The target was macrophage migration inhibitory factor (MIF) from Bacillota: MPICQLKTNYPMDAAAREALLLDTATTAAELLNKPLAAVMAMLDPCDMRMNGTDDTVFFAEFRYVLPPEFSKEKQAFLDRFADRMLALFRQHTGVDPHRIYMQFTEMARESAWKYTGKD

The starting design was a minibinder of 92 residues: GPSPKVLRQVAAAQEVIDNELVGEAYDVFELTPDGPFDEAEFRAILRLVERAPAATPAQREVKRQIVLRRQQRIRNLREFRAWERRNGYASN

The two are predicted to dock like this:
């Protein structure tokens, strides 16, 4: 149930947006030990500024349940997560690393609701 | 012998295999968190599930998915520790 919410002002066509979303979801799934099918990724177009300019910026929020194997090394896990995403966002947009923000929002398992019924 | 935590996790996997619950194969070990992570237990569960009986083709497929998921988590943990060493983090 990882959730990736991306915002950037870098102009992208439909194919580029799809590639970014797929790469983001794939990378998050690998890092969090989740199937790709369980990852929701979204890209919100919006007007953005940082330091008084609309030069390219990139914001990502990741909502996730921490895999228990990383519970004693949480900061290192998040630093690796950020390292992978930094490379990915730069590859897709060329964004200056100083203009990237990431928010990591850990969810408790009981707060990470998903439908489990059978149809 | 295996701890009660390990036995509960293996029993949960056997139930998912027995009932051919394909949709639960990926998440079976996340349903009952039992205290802090222990790598020896994590690996012991894999070894025991690899020996779990599965008589039908559907049961064997469910078992394969359960085993594959645990193996992938072990690989990710190994890669994470290699990344830690390369980046100067103290390993515990």
């Amino acid at each position: 149930m990882p959730i990736c919410q991306l915002k950037t002002n870098y102009p992208m066509d439909a194919a580029a947006r799809e590639a970014l979303l797929l790469d983001t979801a794939t990378t998050a799934a690998e890092l969090l030990n989740k199937p790709l099918a369980a990852v929701m990724a979204m890209l919100d177009p919006c007007d953005m500024r940082m330091n008084g300019t609309d030069d390219t910026v990139f914001f990502a929020e990741f909502r996730y349940v921490l895999p228990p194997e990383f519970s004693k090394e949480k900061q290192a896990f998040l630093d690796r997560f950020a390292d992978r995403m930094l490379a990915l966002f730069r590859q897709h947009t060329g964004v200056d690393p100083h203009r990237i923000y990431m928010q990591f929002t850990e969810m408790a398992r009981e707060s990470a609701w998903k439908y489990t019924g059978k149809d | 012998g295996p701890s009660p935590k390990v036995l509960r996790q293996v029993a949960a996997a056997q139930e998912v295999i027995d009932n051919e619950l394909v949709g639960e194969a990926y998440d079976v070990f996340e349903l009952t968190p039992d205290g802090p992570f222990d790598e020896a237990e994590f690996r012991a569960i894999l070894r025991l599930v690899e020996r779990a009986p599965a008589a039908t083709p559907a049961q064997r497929e469910v078992k394969r998915q359960i085993v594959l998921r645990r193996q992938q988590r072990i690989r990710n943990l190994r890669e994470f520790r290699a990344w830690e060493r390369r980046n100067g983090y103290a390993s515990n």

The site on MIF combined a loop bearing Asn33, Lys34 and Pro35, a loop and helix running from Pro68 to Asp83, and the basic residues Arg109 and Lys114. The binder laid its fourth helix across the site, with further contacts from its second helix and its loops. All structures and binding outcomes described here were computed, not measured.

The first trial, F37A, shortened a binder loop residue that rested against target Pro68 and Glu69. Its predicted effect on binding was essentially nothing. The alanine only grazed target Glu69, but binder Phe42 now met that residue, perhaps compensating. The starting sequence remained the working design, the one on which each new substitution was made.

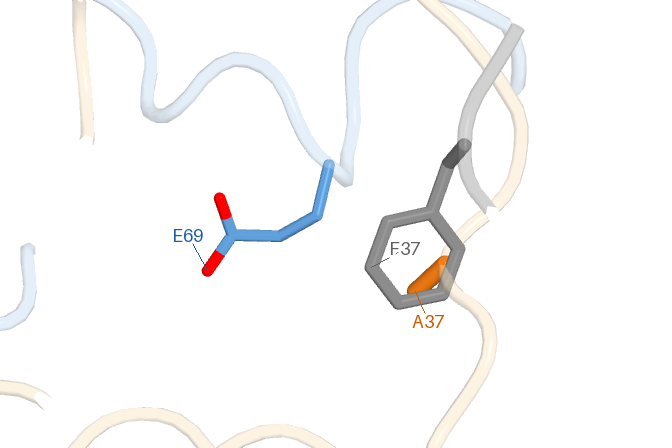
F37A beside target Glu69, with the old binder laid onto the new pose, the old side chain gray, the new one orange and the target blue. Dashes in these pictures mark polar contacts in a single prediction; some don't hold up in repeat predictions, and the text doesn't count them.

N87R replaced a fourth-helix asparagine that had no lasting contact with MIF. It was likely a wash. The arginine formed a salt bridge with target Asp83, but exposed ion pairs often barely repay the cost of displacing water, which may have applied here.

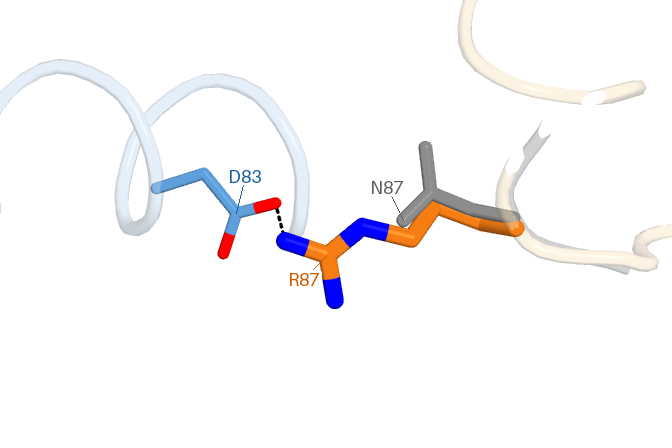
N87R with target Asp83.

L21V and R69N came together. Binder Leu21 brushed target Lys118, while binder Arg69 hydrogen-bonded to the backbone of target Asn33 and lay near the positive Lys34. The pair was predicted to favor binding and entered the working design. The valine made no steady contact, the asparagine kept the backbone bond, and binder Asp27 gained a salt bridge to target Lys34. Relief of charge repulsion was a plausible cause, though neither substitution was tested alone.

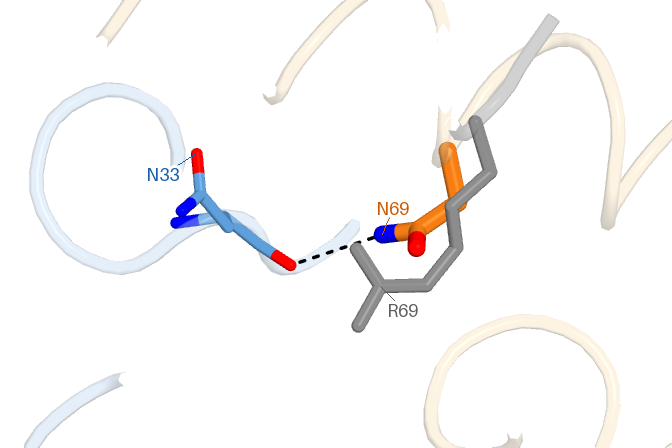
R69N with target Asn33.

R70L changed a fourth-helix arginine that made no steady contact with the target. The variant was predicted to bind more strongly than the working design, and replaced it. The leucine did not engage MIF either, but binder Leu31, Pro36 and Leu77 gained packing against target Arg109, Pro68 and Glu69, respectively. The benefit was probably indirect, arising from how the binder folded or sat.

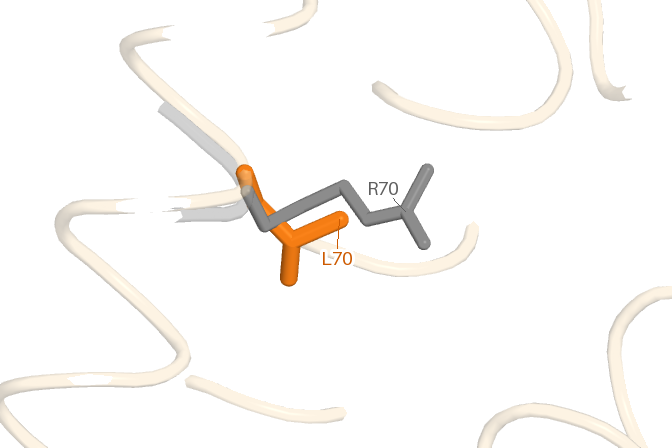
R70L, with no target residue near enough to draw.

E84N removed a fourth-helix negative charge close to target Glu73. This did essentially nothing to computed binding. The asparagine only skimmed target Glu73 and Ala76, and the neutral result suggested that the repulsion had cost little.

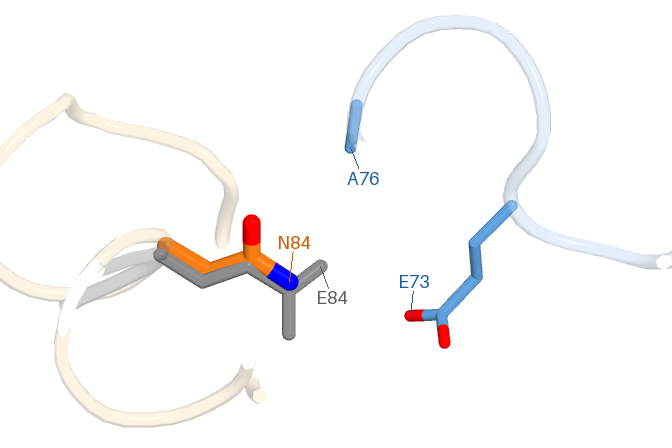
E84N with target Glu73 and Ala76.

F37L revisited the binder's loop phenylalanine, which by now scarcely reached target Glu69. It was likely an improvement, and was carried forward. The leucine made equally faint contact, while binder Thr32 settled against target Pro68 and binder Asp27 and Glu30 each lost a salt bridge. These contacts did not clearly explain the gain.

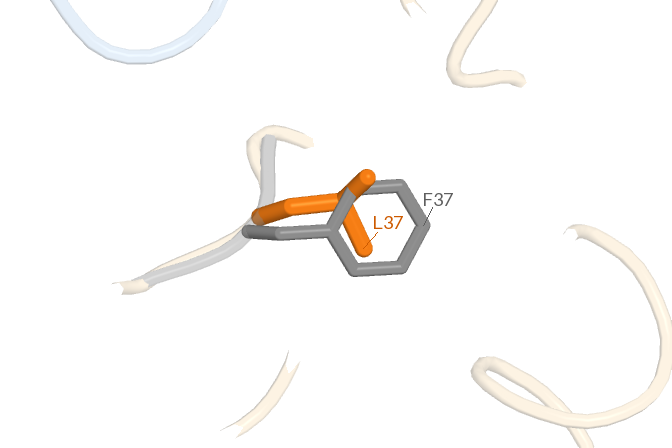
F37L, with no target residue near enough to draw.

R73E reversed the charge of a fourth-helix arginine that lay against target Asn33 and formed a salt bridge with target Glu69. The substitution was predicted to disfavor binding. The glutamate hydrogen-bonded to target Asn33 but faced Glu69 with a like charge. Loss of the salt bridge was the probable cost.

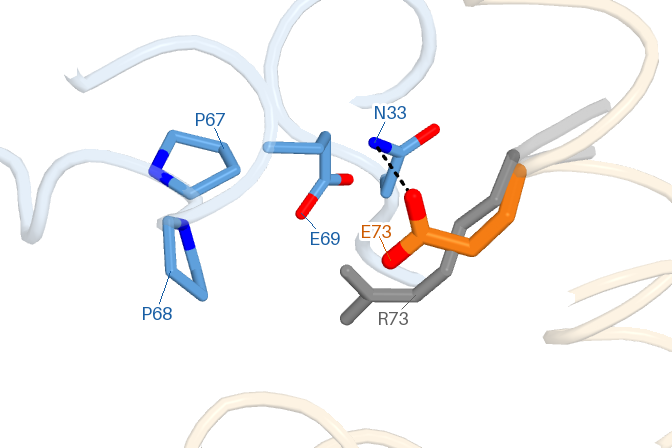
R73E with target Asn33, Pro67, Pro68 and Glu69.

Y26F and E30D altered a second-helix tyrosine packed against target Lys34 and Pro35, and a loop glutamate that lightly touched target Lys34, Arg109 and the stretch from Val65 to Pro68. The variant was expected to bind about as strongly as the working design. The phenylalanine stayed on target Pro35 and made a backbone hydrogen bond with Lys34, to which the aspartate formed a salt bridge. Contacts lost by binder Leu77 and Trp83 may have offset these gains.

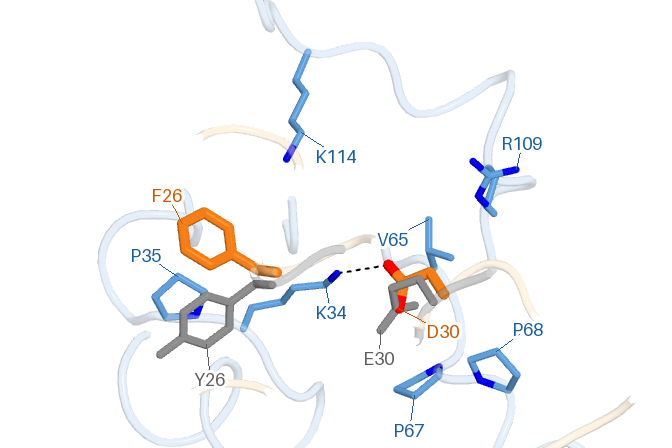
Y26F and E30D with target residues including Lys34, Pro35 and Arg109.

L77M exchanged a fourth-helix leucine lying against target Glu69 and Phe70. Modelled binding was essentially unchanged. Methionine covered the same residues, so either hydrophobic side chain seemed adequate.

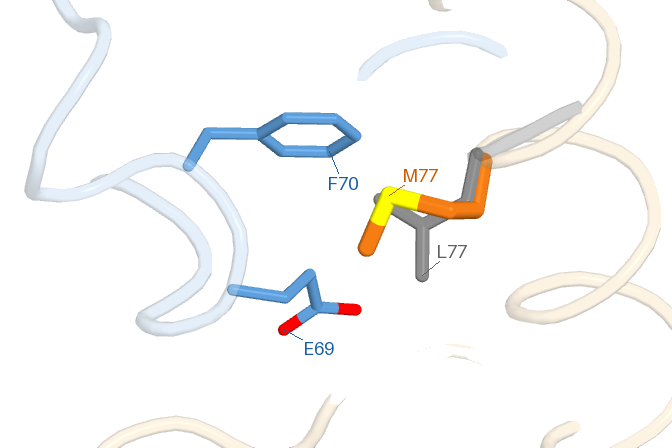
L77M with target Glu69 and Phe70.

Y89I replaced a tyrosine in the binder's tail that touched target Ala76 and Asp79 and hydrogen-bonded to the latter. It was likely a wash. The isoleucine held no steady contact, although binder Asn92 gained a backbone hydrogen bond to target Glu73. The tyrosine's contacts appeared dispensable.

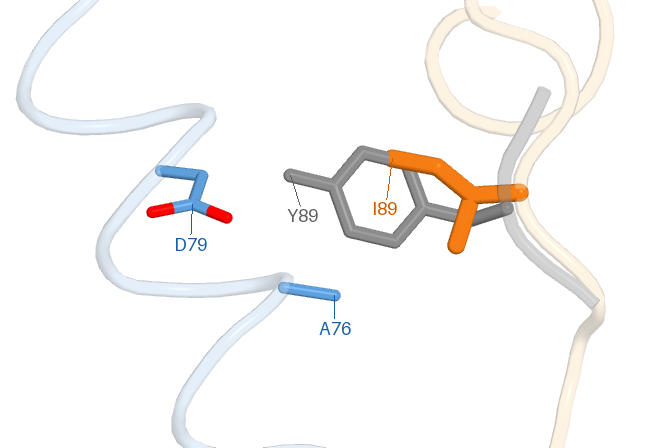
Y89I with target Ala76 and Asp79.

L37R and F80Y changed the loop leucine that grazed target Glu69 and a fourth-helix phenylalanine seated among target Phe70, Glu73, Ala76 and Phe77. Together they were predicted to disfavor binding. The arginine bonded to the backbone of target Pro68, while the tyrosine met target Arg80 in place of Phe77. A hydroxyl may have suited this largely nonpolar patch poorly, but the two effects could not be separated.

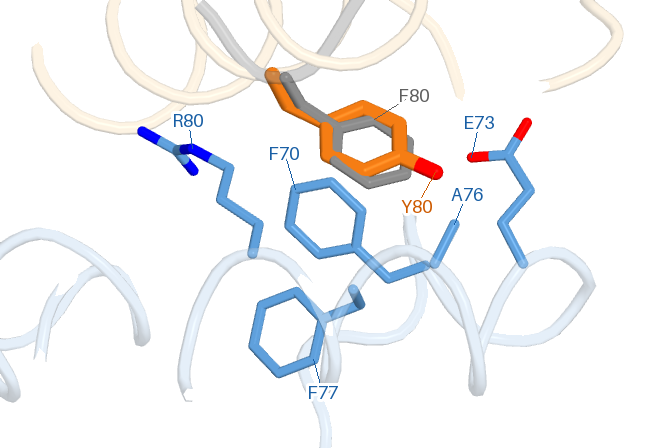
F80Y with target Phe70, Glu73, Ala76, Phe77 and Arg80.

F29K and E30L replaced neighboring binder loop residues. Both had brushed target Pro68, and the glutamate had also skimmed others, including target Lys34 and Arg109. The variant was predicted to bind less strongly than the working design. The lysine found no steady partner, and the leucine hardly reached target Pro68. Binder Tyr26 lost its packing and binder Asp27 its salt bridge to target Lys114, suggesting that the second helix had been unsettled.

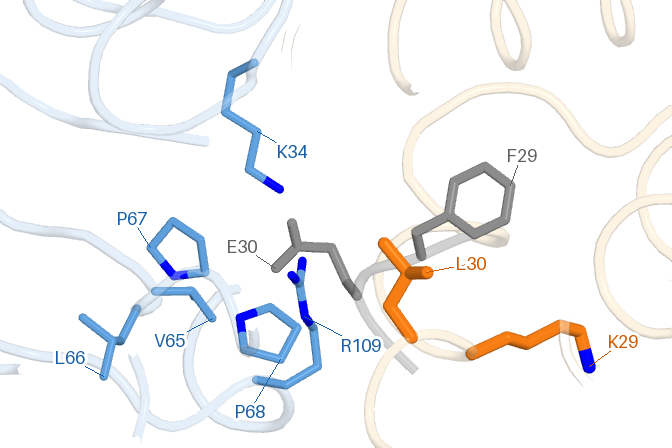
F29K and E30L with target residues including Lys34, Pro68 and Arg109.

R73Q put a neutral amide in place of the arginine that contacted target Asn33 and Glu69. Its computed effect was to reduce binding greatly. The glutamine hydrogen-bonded to target Asn33 but could not form the salt bridge. Losing the positive charge thus seemed harmful even without repulsion, though the contacts did not explain why glutamine fared worse than glutamate.

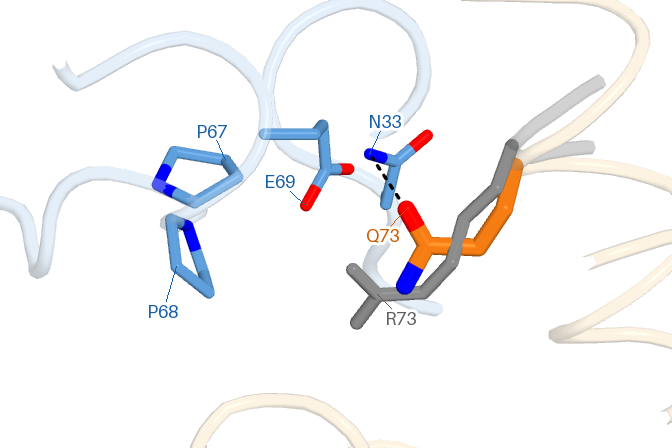
R73Q with target Asn33, Pro67, Pro68 and Glu69.

F42Y and R73D changed a third-helix phenylalanine resting on target Glu69 and the arginine paired with that same residue. The combination was likely a large setback. The tyrosine added a hydrogen bond to target Glu69, while the aspartate bonded to target Asn33 and brought a negative charge near Glu69. The missing salt bridge again fitted the result, although the tyrosine may have contributed.

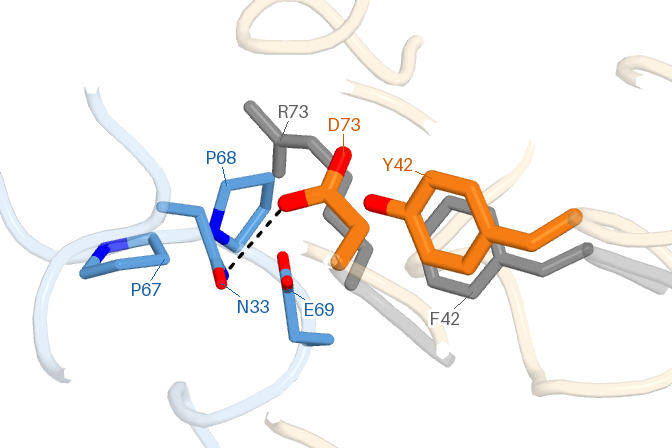
F42Y and R73D with target Asn33, Pro67, Pro68 and Glu69.

W83I removed a fourth-helix tryptophan that spanned target Ala76, Asp79, Arg80 and Asp83 and hydrogen-bonded to the last. The substitution was modelled as disfavoring binding. Isoleucine reached only target Arg80, and binder Tyr89 lost its hydrogen bond to target Asp79. The smaller side chain probably could not replace the broad indole ring and its hydrogen-bond donor.

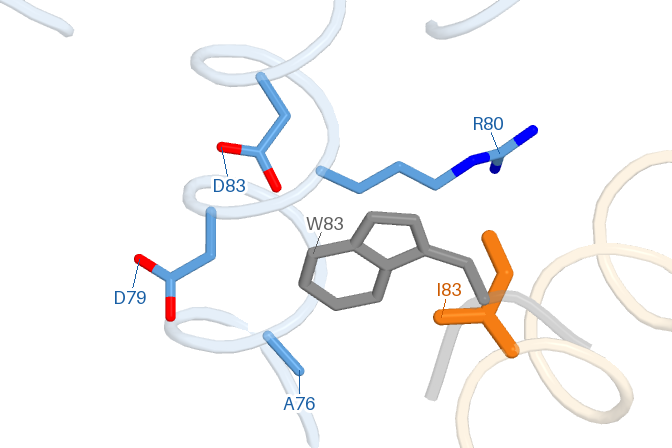
W83I with target Ala76, Asp79, Arg80 and Asp83.

E30D and Y89R altered the loop glutamate lying loosely by target Lys34 and the tail tyrosine on target Ala76 and Asp79. The variant was expected to bind about as strongly as the working design. The aspartate paired with target Lys34 and the arginine with target Asp79, but these salt bridges apparently offered no more than the contacts they replaced.

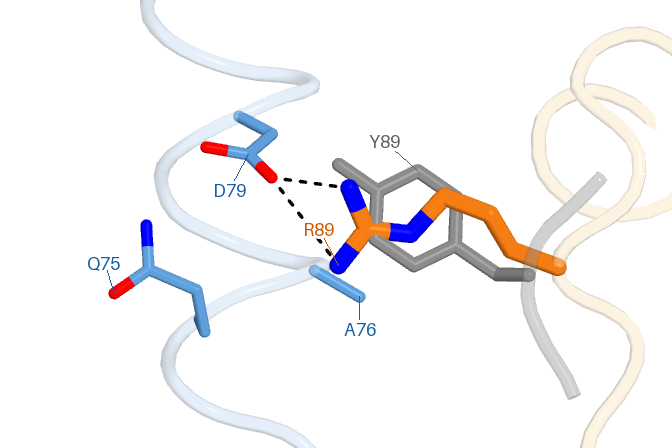
Y89R with target Gln75, Ala76 and Asp79.

T32N and E84L replaced the loop threonine against target Pro68 and the glutamate near target Glu73. Together they did essentially nothing to predicted binding. The asparagine kept the proline contact, and the leucine only grazed target Glu73 and Ala76, probably burying too little surface to matter.

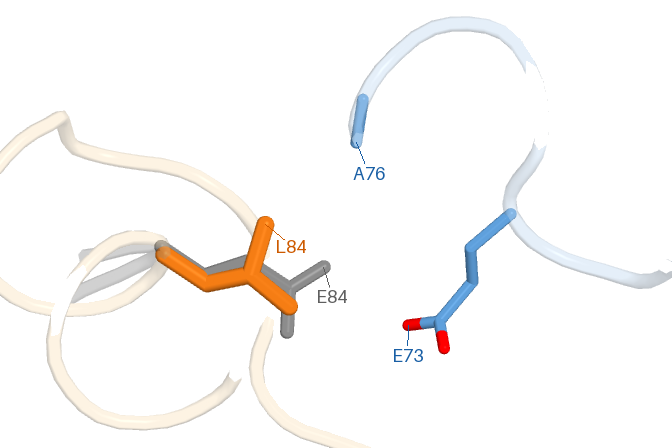
E84L with target Glu73 and Ala76.

D27E lengthened a second-helix aspartate paired with target Lys34 and Lys114, while E84L again removed the charge near target Glu73. The pair was likely a wash. The new glutamate kept those salt bridges and also reached target Arg109, a gain perhaps offset by its greater flexibility.

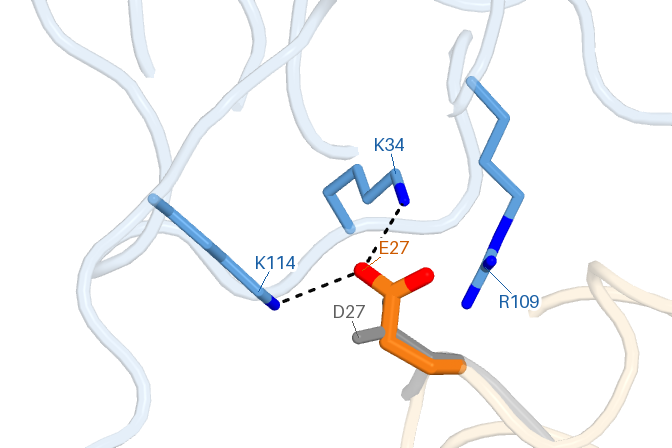
D27E with target Lys34, Arg109 and Lys114.

The best design of the series carried L21V, F37L, R69N and R70L. It was predicted to bind far better than the start, with a confidently modelled interface, and had this sequence: GPSPKVLRQVAAAQEVIDNEVVGEAYDVFELTPDGPLDEAEFRAILRLVERAPAATPAQREVKRQIVLNLQQRIRNLREFRAWERRNGYASN

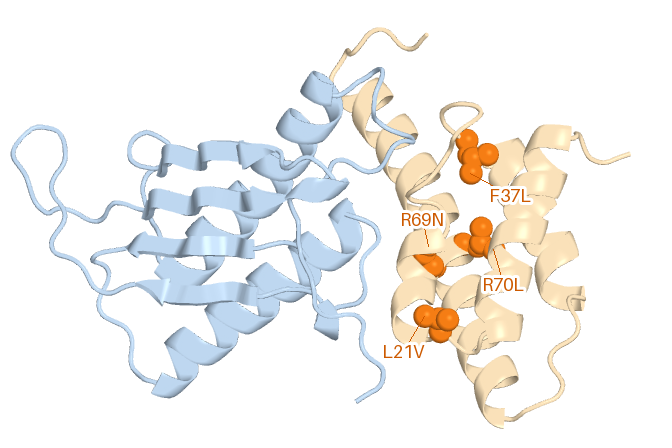
The final complex, with MIF pale blue, the binder pale orange and the side chains that differ from the start as orange spheres.

The predictions favored an interface carried by the binder's fourth helix: arginine at position 73 to pair with target Glu69, tryptophan at 83 to cover the target helix and bond to its Asp83, and, less certainly, phenylalanine at 80 against target Phe70 and Phe77. An aromatic ring at binder position 26 and an acid at 27 suited target Pro35 and the nearby lysines. Leucine was favored at binder positions 37 and 70 despite little direct contact, as was neutral asparagine at 69 together with valine at 21. The changes to avoid were removing binder Arg73, shrinking binder Trp83, and the pairs L37R with F80Y and F29K with E30L. Binder positions 84, 87 and 89 tolerated substitution, and extra peripheral salt bridges brought no predicted gain.